A tyrosine stands in a helix of the target, a bacterial polymerase nucleotidyl transferase domain-containing protein, with leucines a turn away on either side. Neighbouring strands, loops and helices complete the site.

Target sequence: MATKAELKAQAKYDKKNTKQVGLKLNLNYDADILAKLDKEANKQGYIKNLIREDMRNARSVLSLESIRFLLLPVVQRYGIKSISVFGSYARDEAEPTSDVDLLIEGGDYKGLIEYTKMLEEMGTALGRNVNVITQSMLDQSSTQADFLFKNKVEREKVVLL

Starting minibinder, 83 residues: MVRILEAYIRQEGTKVRVTVRIEYEGKYVRLVFVFELENEGDFEFVFEFPSEGGLSAEETFEIFKQLNNILIRIVKFILRLLR

All structures and binding outcomes here come from computation, not measurement. Every substitution is made in the binder, and each mutant is built on and compared with the template, the best design so far.

Problem. What follows from changing glutamate 40 to alanine in a loop, with asparagine 68 to serine and asparagine 69 to glutamine in the helix?

Solution. Predicted affinity is much higher, and this mutant becomes the template. The starting design has no reliable placement on the target. Now Ala40 rests against target Asp108 and Lys110, Ser68 touches target Leu119 and Val132, and Ser68 and Gln69 hydrogen-bond to the target backbone at Val132 and Val130, respectively. Removing a negative charge near Asp108 may help, but no substitution can be credited alone.

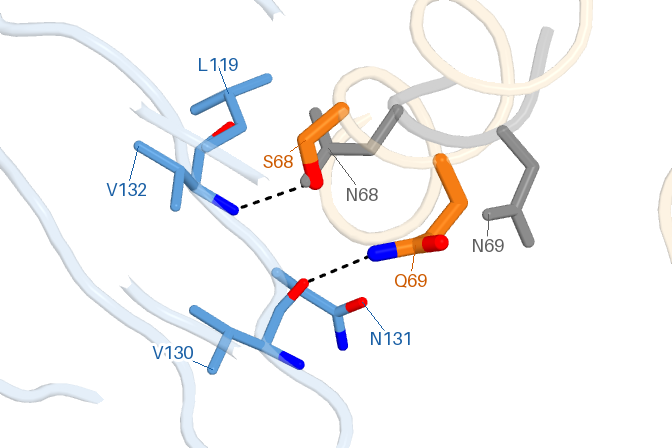
Asparagine 68 to serine and asparagine 69 to glutamine, with old side chains gray, new ones orange, and target Leu119, Val130, Asn131 and Val132 blue. These views use one predicted model apiece and draw its polar contacts as dashes; some don't hold up in repeat predictions, and the text doesn't count them.

Problem. How does the design fare with three loop substitutions: glutamate 38 to glutamine, phenylalanine 43 to tyrosine and leucine 55 to valine?

Solution. The modelled interaction gets weaker. Phe43 lies against target Tyr115, Thr134 and Met137, whereas Tyr43 keeps only Tyr115, and the binder shifts. The added hydroxyl may suit this patch poorly, although positions 38 and 55 also lose their faint contacts.

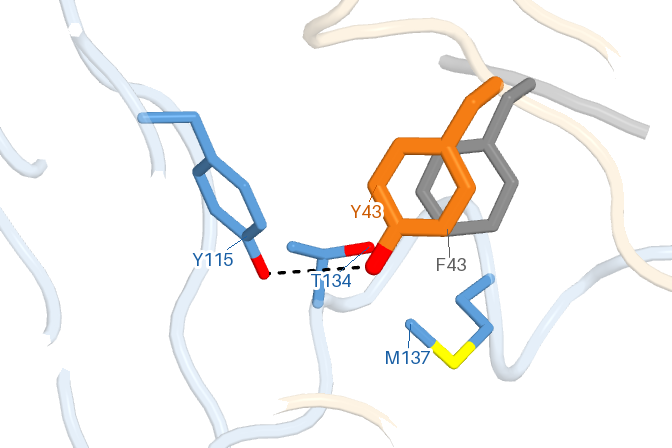
Phenylalanine 43 to tyrosine near target Tyr115, Thr134 and Met137, with the old binder overlaid on the new pose.

Problem. What does phenylalanine 45 to arginine do in the fourth strand?

Solution. It is expected to hurt. Arginine preserves the contacts with target Met137 and Gln140 and adds a hydrogen bond to the Met137 backbone. Elsewhere, some contacts form while others, including Phe43 with target Thr134, disappear. Placing a charge beside nonpolar methionine may cost more than the new bond returns.

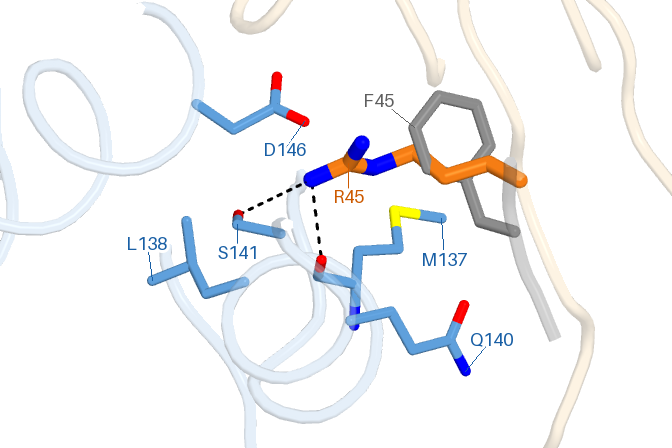
Phenylalanine 45 to arginine, with target Met137, Gln140 and Asp146.

Problem. What if phenylalanine 35 to methionine, in the third strand, joins the loop substitutions asparagine 39 to aspartate and aspartate 42 to alanine?

Solution. Predicted affinity is lower. Phe35 covers target Gly111, Leu112 and Tyr115, but methionine reaches only Leu112. Ala42 cannot make the aspartate's hydrogen bonds to target Tyr109 and Ser136, and backbone bonds to target Tyr109 and Gly111 also go. Any of these losses could contribute.

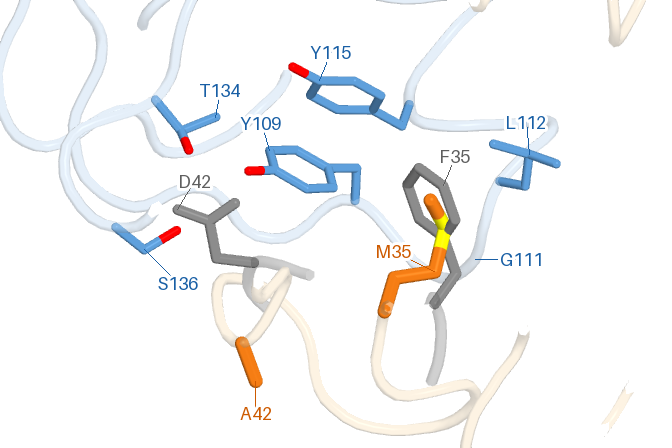
Phenylalanine 35 to methionine and aspartate 42 to alanine, with target Tyr109, Gly111, Leu112, Tyr115 and Ser136.

Problem. What comes of isoleucine 9 to phenylalanine and phenylalanine 35 to isoleucine in the strands, plus leucine 71 to valine in the helix?

Solution. The combination is predicted to be very damaging, leaving no dependable binding arrangement. In the template, Phe35 and Leu71 both meet target Tyr115. Shorter, beta-branched replacements may fail to reach it, though their effects cannot be separated from that of the larger residue at 9.

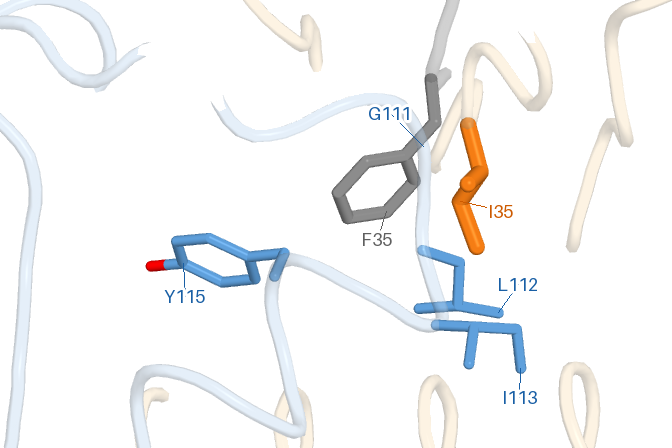
Phenylalanine 35 to isoleucine, overlaid on the template's pose beside target Gly111, Leu112 and Tyr115.

Problem. How does isoleucine 9 to methionine, in the first strand, fare alone?

Solution. It weakens the modelled interaction. Ile9 only grazes target Leu112, and methionine makes no lasting contact. The backbone bond from binder Glu36 to target Gly111 is lost, suggesting that isoleucine helps indirectly by supporting the binder's sheet.

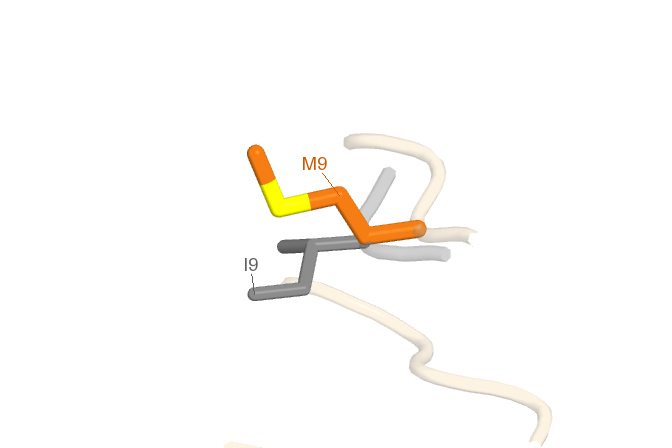
Isoleucine 9 to methionine, with the old binder overlaid on the new pose and no target residue close enough to draw.

Problem. What is the effect of isoleucine 72 to phenylalanine in the helix?

Solution. Predicted affinity is much lower. Both side chains touch target Thr116, Leu119 and Glu120, so the local contacts do not explain the drop. The bulky ring may disturb the fit elsewhere: binder Glu36 loses target Gly111 and Phe43 loses target Thr134, although Gly41 gains a bond to target Tyr109.

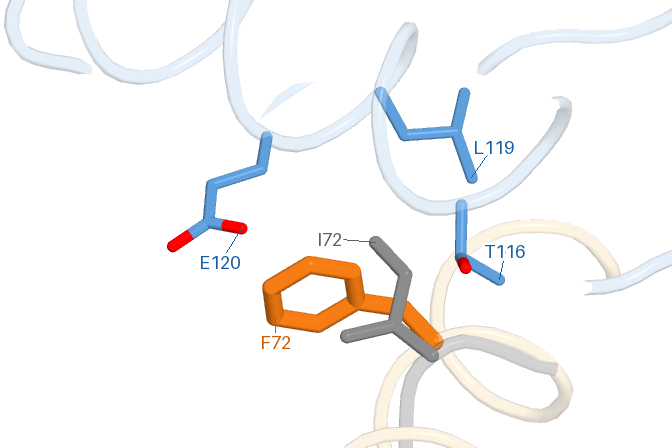
Isoleucine 72 to phenylalanine, with target Thr116, Leu119 and Glu120.

Problem. What about phenylalanine 64 to leucine, also in the helix?

Solution. This is predicted to be tolerated, with no real change, and the template stays. Either residue leans on target Phe149, so a smaller hydrophobic side chain appears sufficient for that contact.

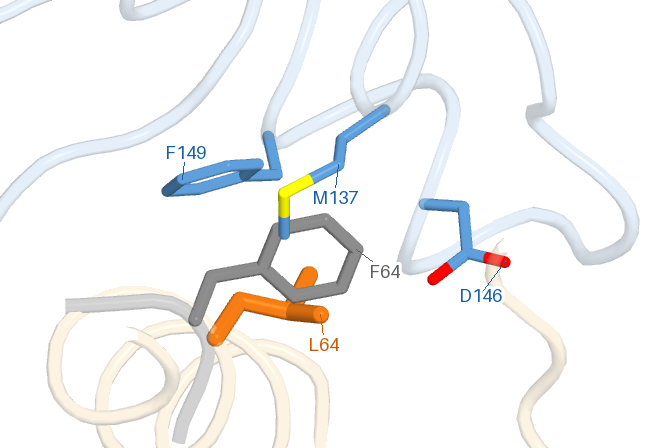
Phenylalanine 64 to leucine, with target Met137, Asp146 and Phe149.

Problem. How does the helix respond to isoleucine 72 to glutamine?

Solution. Predicted affinity is about the same, and the template keeps isoleucine. Glutamine still meets target Thr116 and Leu119. The binder loses Gln69's hydrogen bond and Lys76's salt bridge to target Glu120, while Leu71 gains target Leu112. Position 72 seems to accept a flexible polar chain more readily than a ring.

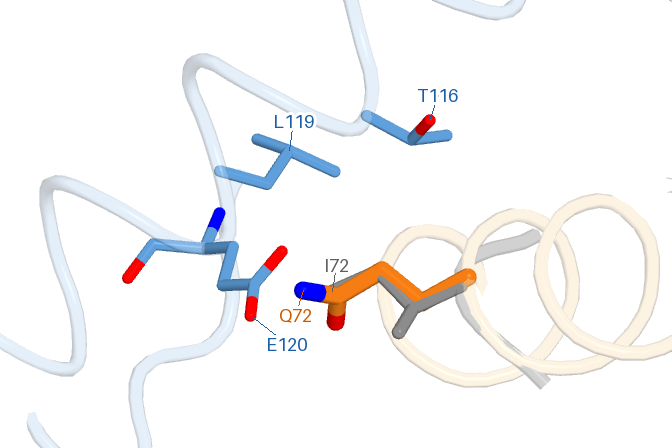
Isoleucine 72 to glutamine, with target Thr116, Leu119 and Glu120.

Problem. What happens with alanine 40 to arginine and aspartate 42 to tyrosine in the loop, together with isoleucine 72 to histidine?

Solution. They are expected to hurt badly, and no convincing complex emerges. Arginine may crowd the place where Ala40 meets target Asp108 and Lys110, tyrosine removes the carboxylate that bonds to target Tyr109 and Ser136, and histidine again puts a ring at 72. Their separate shares are unknown.

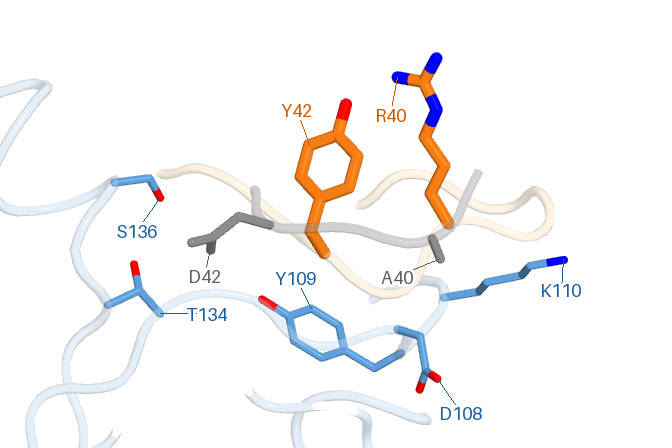
Alanine 40 to arginine and aspartate 42 to tyrosine, overlaid on the template's pose beside target Asp108, Tyr109, Lys110 and Ser136.

Problem. What results from glycine 41 to aspartate in the loop, with alanine 57 to glutamate and valine 75 to isoleucine in the helix?

Solution. The mutant has lower predicted affinity. Gly41 bonds backbone to backbone with target Tyr109, whereas aspartate merely brushes target Lys110 and Gly111. Position 57 keeps target Leu148, and position 75 keeps target Leu112 but loses Thr116. The binder shifts, perhaps because the loop needs glycine's flexibility or because isoleucine needs more room.

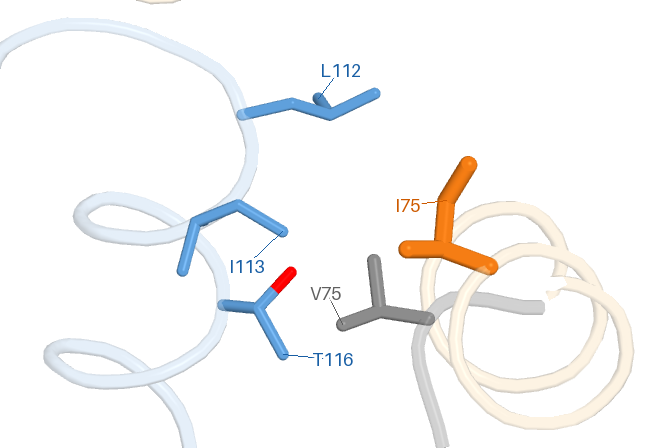
Valine 75 to isoleucine, with target Leu112, Ile113 and Thr116.

Problem. What does phenylalanine 35 to tyrosine do by itself?

Solution. The added hydroxyl is predicted to be damaging. The ring retains target Leu112 but leaves Gly111 and Tyr115, and neighbouring binder Glu36 loses its backbone bond. As with methionine, this suggests that the surface over target Gly111 best fits a plain phenyl ring.

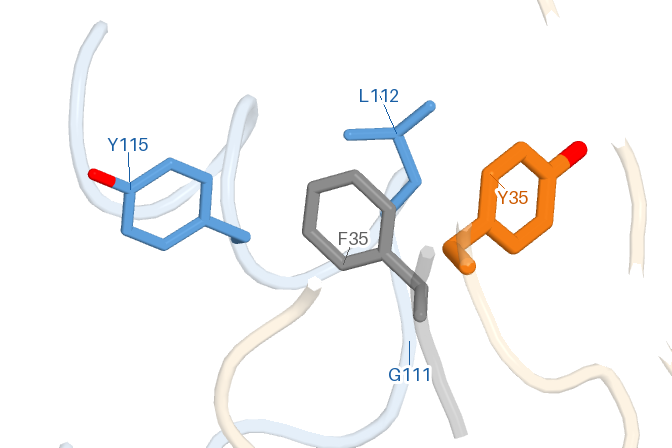
Phenylalanine 35 to tyrosine, with target Gly111, Leu112 and Tyr115.

Problem. What follows from serine 56 to asparagine, in the loop before the helix?

Solution. The modelled interaction is essentially unchanged, so serine stays. Both small polar residues only skim target Ala145, which probably leaves little to gain or lose.

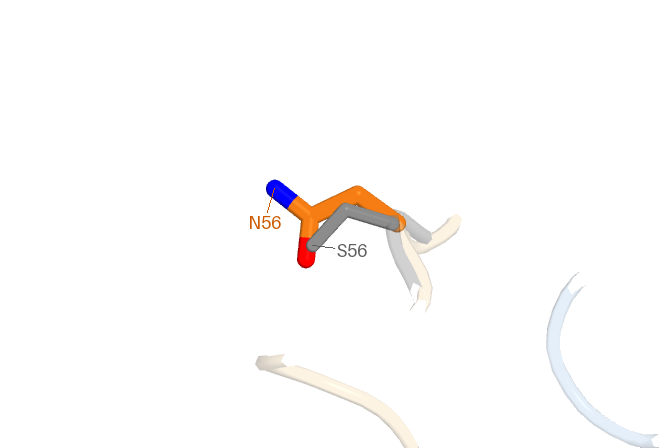
Serine 56 to asparagine, with no target residue near enough to show.

Problem. How does leucine 71 to alanine, in the helix, turn out?

Solution. The modelled interaction gets far weaker. Leucine presses against target Tyr115, while alanine makes only glancing contact with target Leu112 and Thr116. Binder Phe35 also loses target Gly111 and Tyr115, and Glu36's backbone bond breaks. Leucine's bulk therefore seems to support the neighbouring contacts as well as its own.

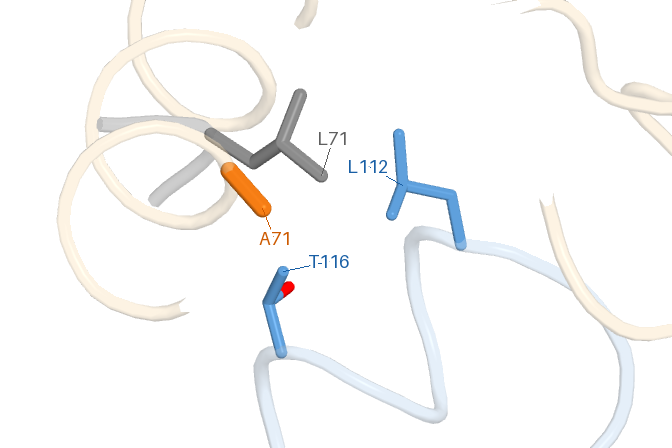
Leucine 71 to alanine near target Leu112 and Thr116, with the old binder overlaid on the new pose.

Problem. What is the effect of phenylalanine 64 to tyrosine in the helix?

Solution. It is predicted to be advantageous, and this mutant becomes the template. The ring keeps target Phe149, adds packing against target Ile133 and Asp146, and hydrogen-bonds to Asp146. Since leucine made no difference, the gain plausibly comes from pairing a hydrophobic ring with a hydroxyl that reaches the carboxylate.

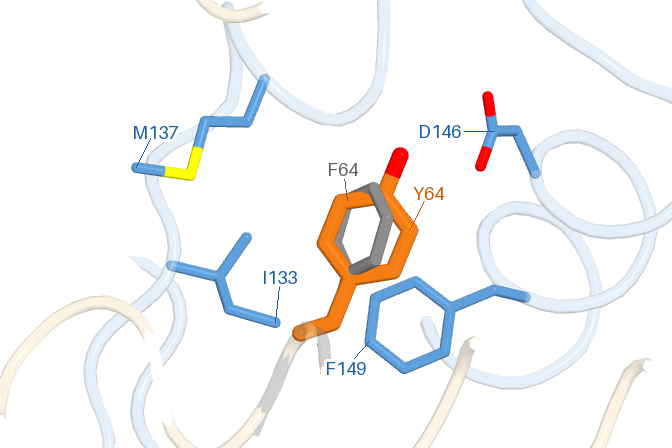
Phenylalanine 64 to tyrosine, with target Ile133, Met137, Asp146 and Phe149.

Problem. What if tyrosine 64 to arginine accompanies the loop substitutions glutamate 38 to glycine and asparagine 39 to aspartate?

Solution. Predicted affinity is far lower. Arginine forms a salt bridge with target Asp146 and keeps Phe149, but loses Ile133. The loop residues give up their light contacts around target Lys110, and the binder moves, with Phe35 leaving target Gly111 and Tyr115. The salt bridge apparently cannot compensate, though the fault may lie in either region.

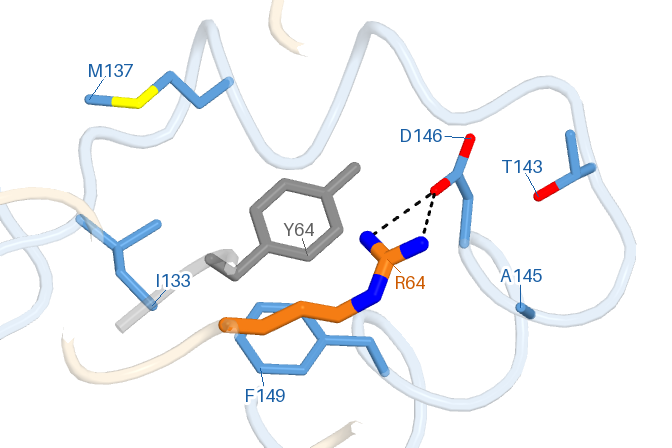
Tyrosine 64 to arginine, with target Ile133, Asp146 and Phe149.

Problem. What comes of isoleucine 9 to valine in the first strand, phenylalanine 43 to valine in the loop and lysine 65 to tyrosine in the helix?

Solution. Together they are expected to hurt severely, and the binder can no longer be placed with confidence. Valine probably cannot span target Tyr115, Thr134 and Met137 as Phe43 does, and tyrosine cannot replace Lys65's salt bridge to target Asp101. None of the three is tested alone.

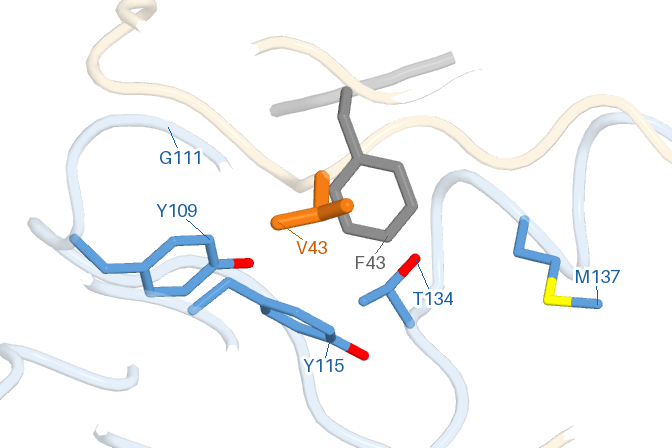
Phenylalanine 43 to valine, with target Tyr115, Thr134 and Met137.

The best design overall carries glutamate 40 to alanine, phenylalanine 64 to tyrosine, asparagine 68 to serine and asparagine 69 to glutamine. Its interface is confidently modelled, and its predicted affinity is far higher than at the start.

Final sequence: MVRILEAYIRQEGTKVRVTVRIEYEGKYVRLVFVFELENAGDFEFVFEFPSEGGLSAEETFEIYKQLSQILIRIVKFILRLLR

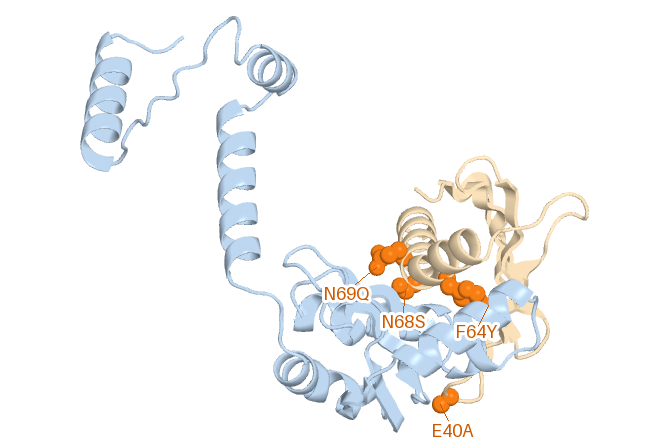
The final complex, with the target pale blue, the binder pale orange and side chains that differ from the start as orange spheres.

The predictions favor a binder that surrounds target Tyr115 and Leu112 with nonpolar side chains: phenylalanine at 35 and leucine at 71, supported by Phe43 and Val75. They prefer phenylalanine at 45 against target Met137, and tyrosine at 64 to engage both target Phe149 and Asp146. Around this core, small Ala40 and Gly41 lie along the target loop, Glu36 and Ser68 bond to the target backbone, and Lys65 and Lys76 pair with target Asp101 and Glu120, although these roles are not tested individually.

Position 56 accepts serine or asparagine, and 72 accepts isoleucine or glutamine. The predictions argue against a hydroxyl at 35, arginine at 45, a short side chain at 71, a bulky ring at 72 and replacing Ile9, and more broadly against substitutions that disturb the backbone pairing with target Gly111.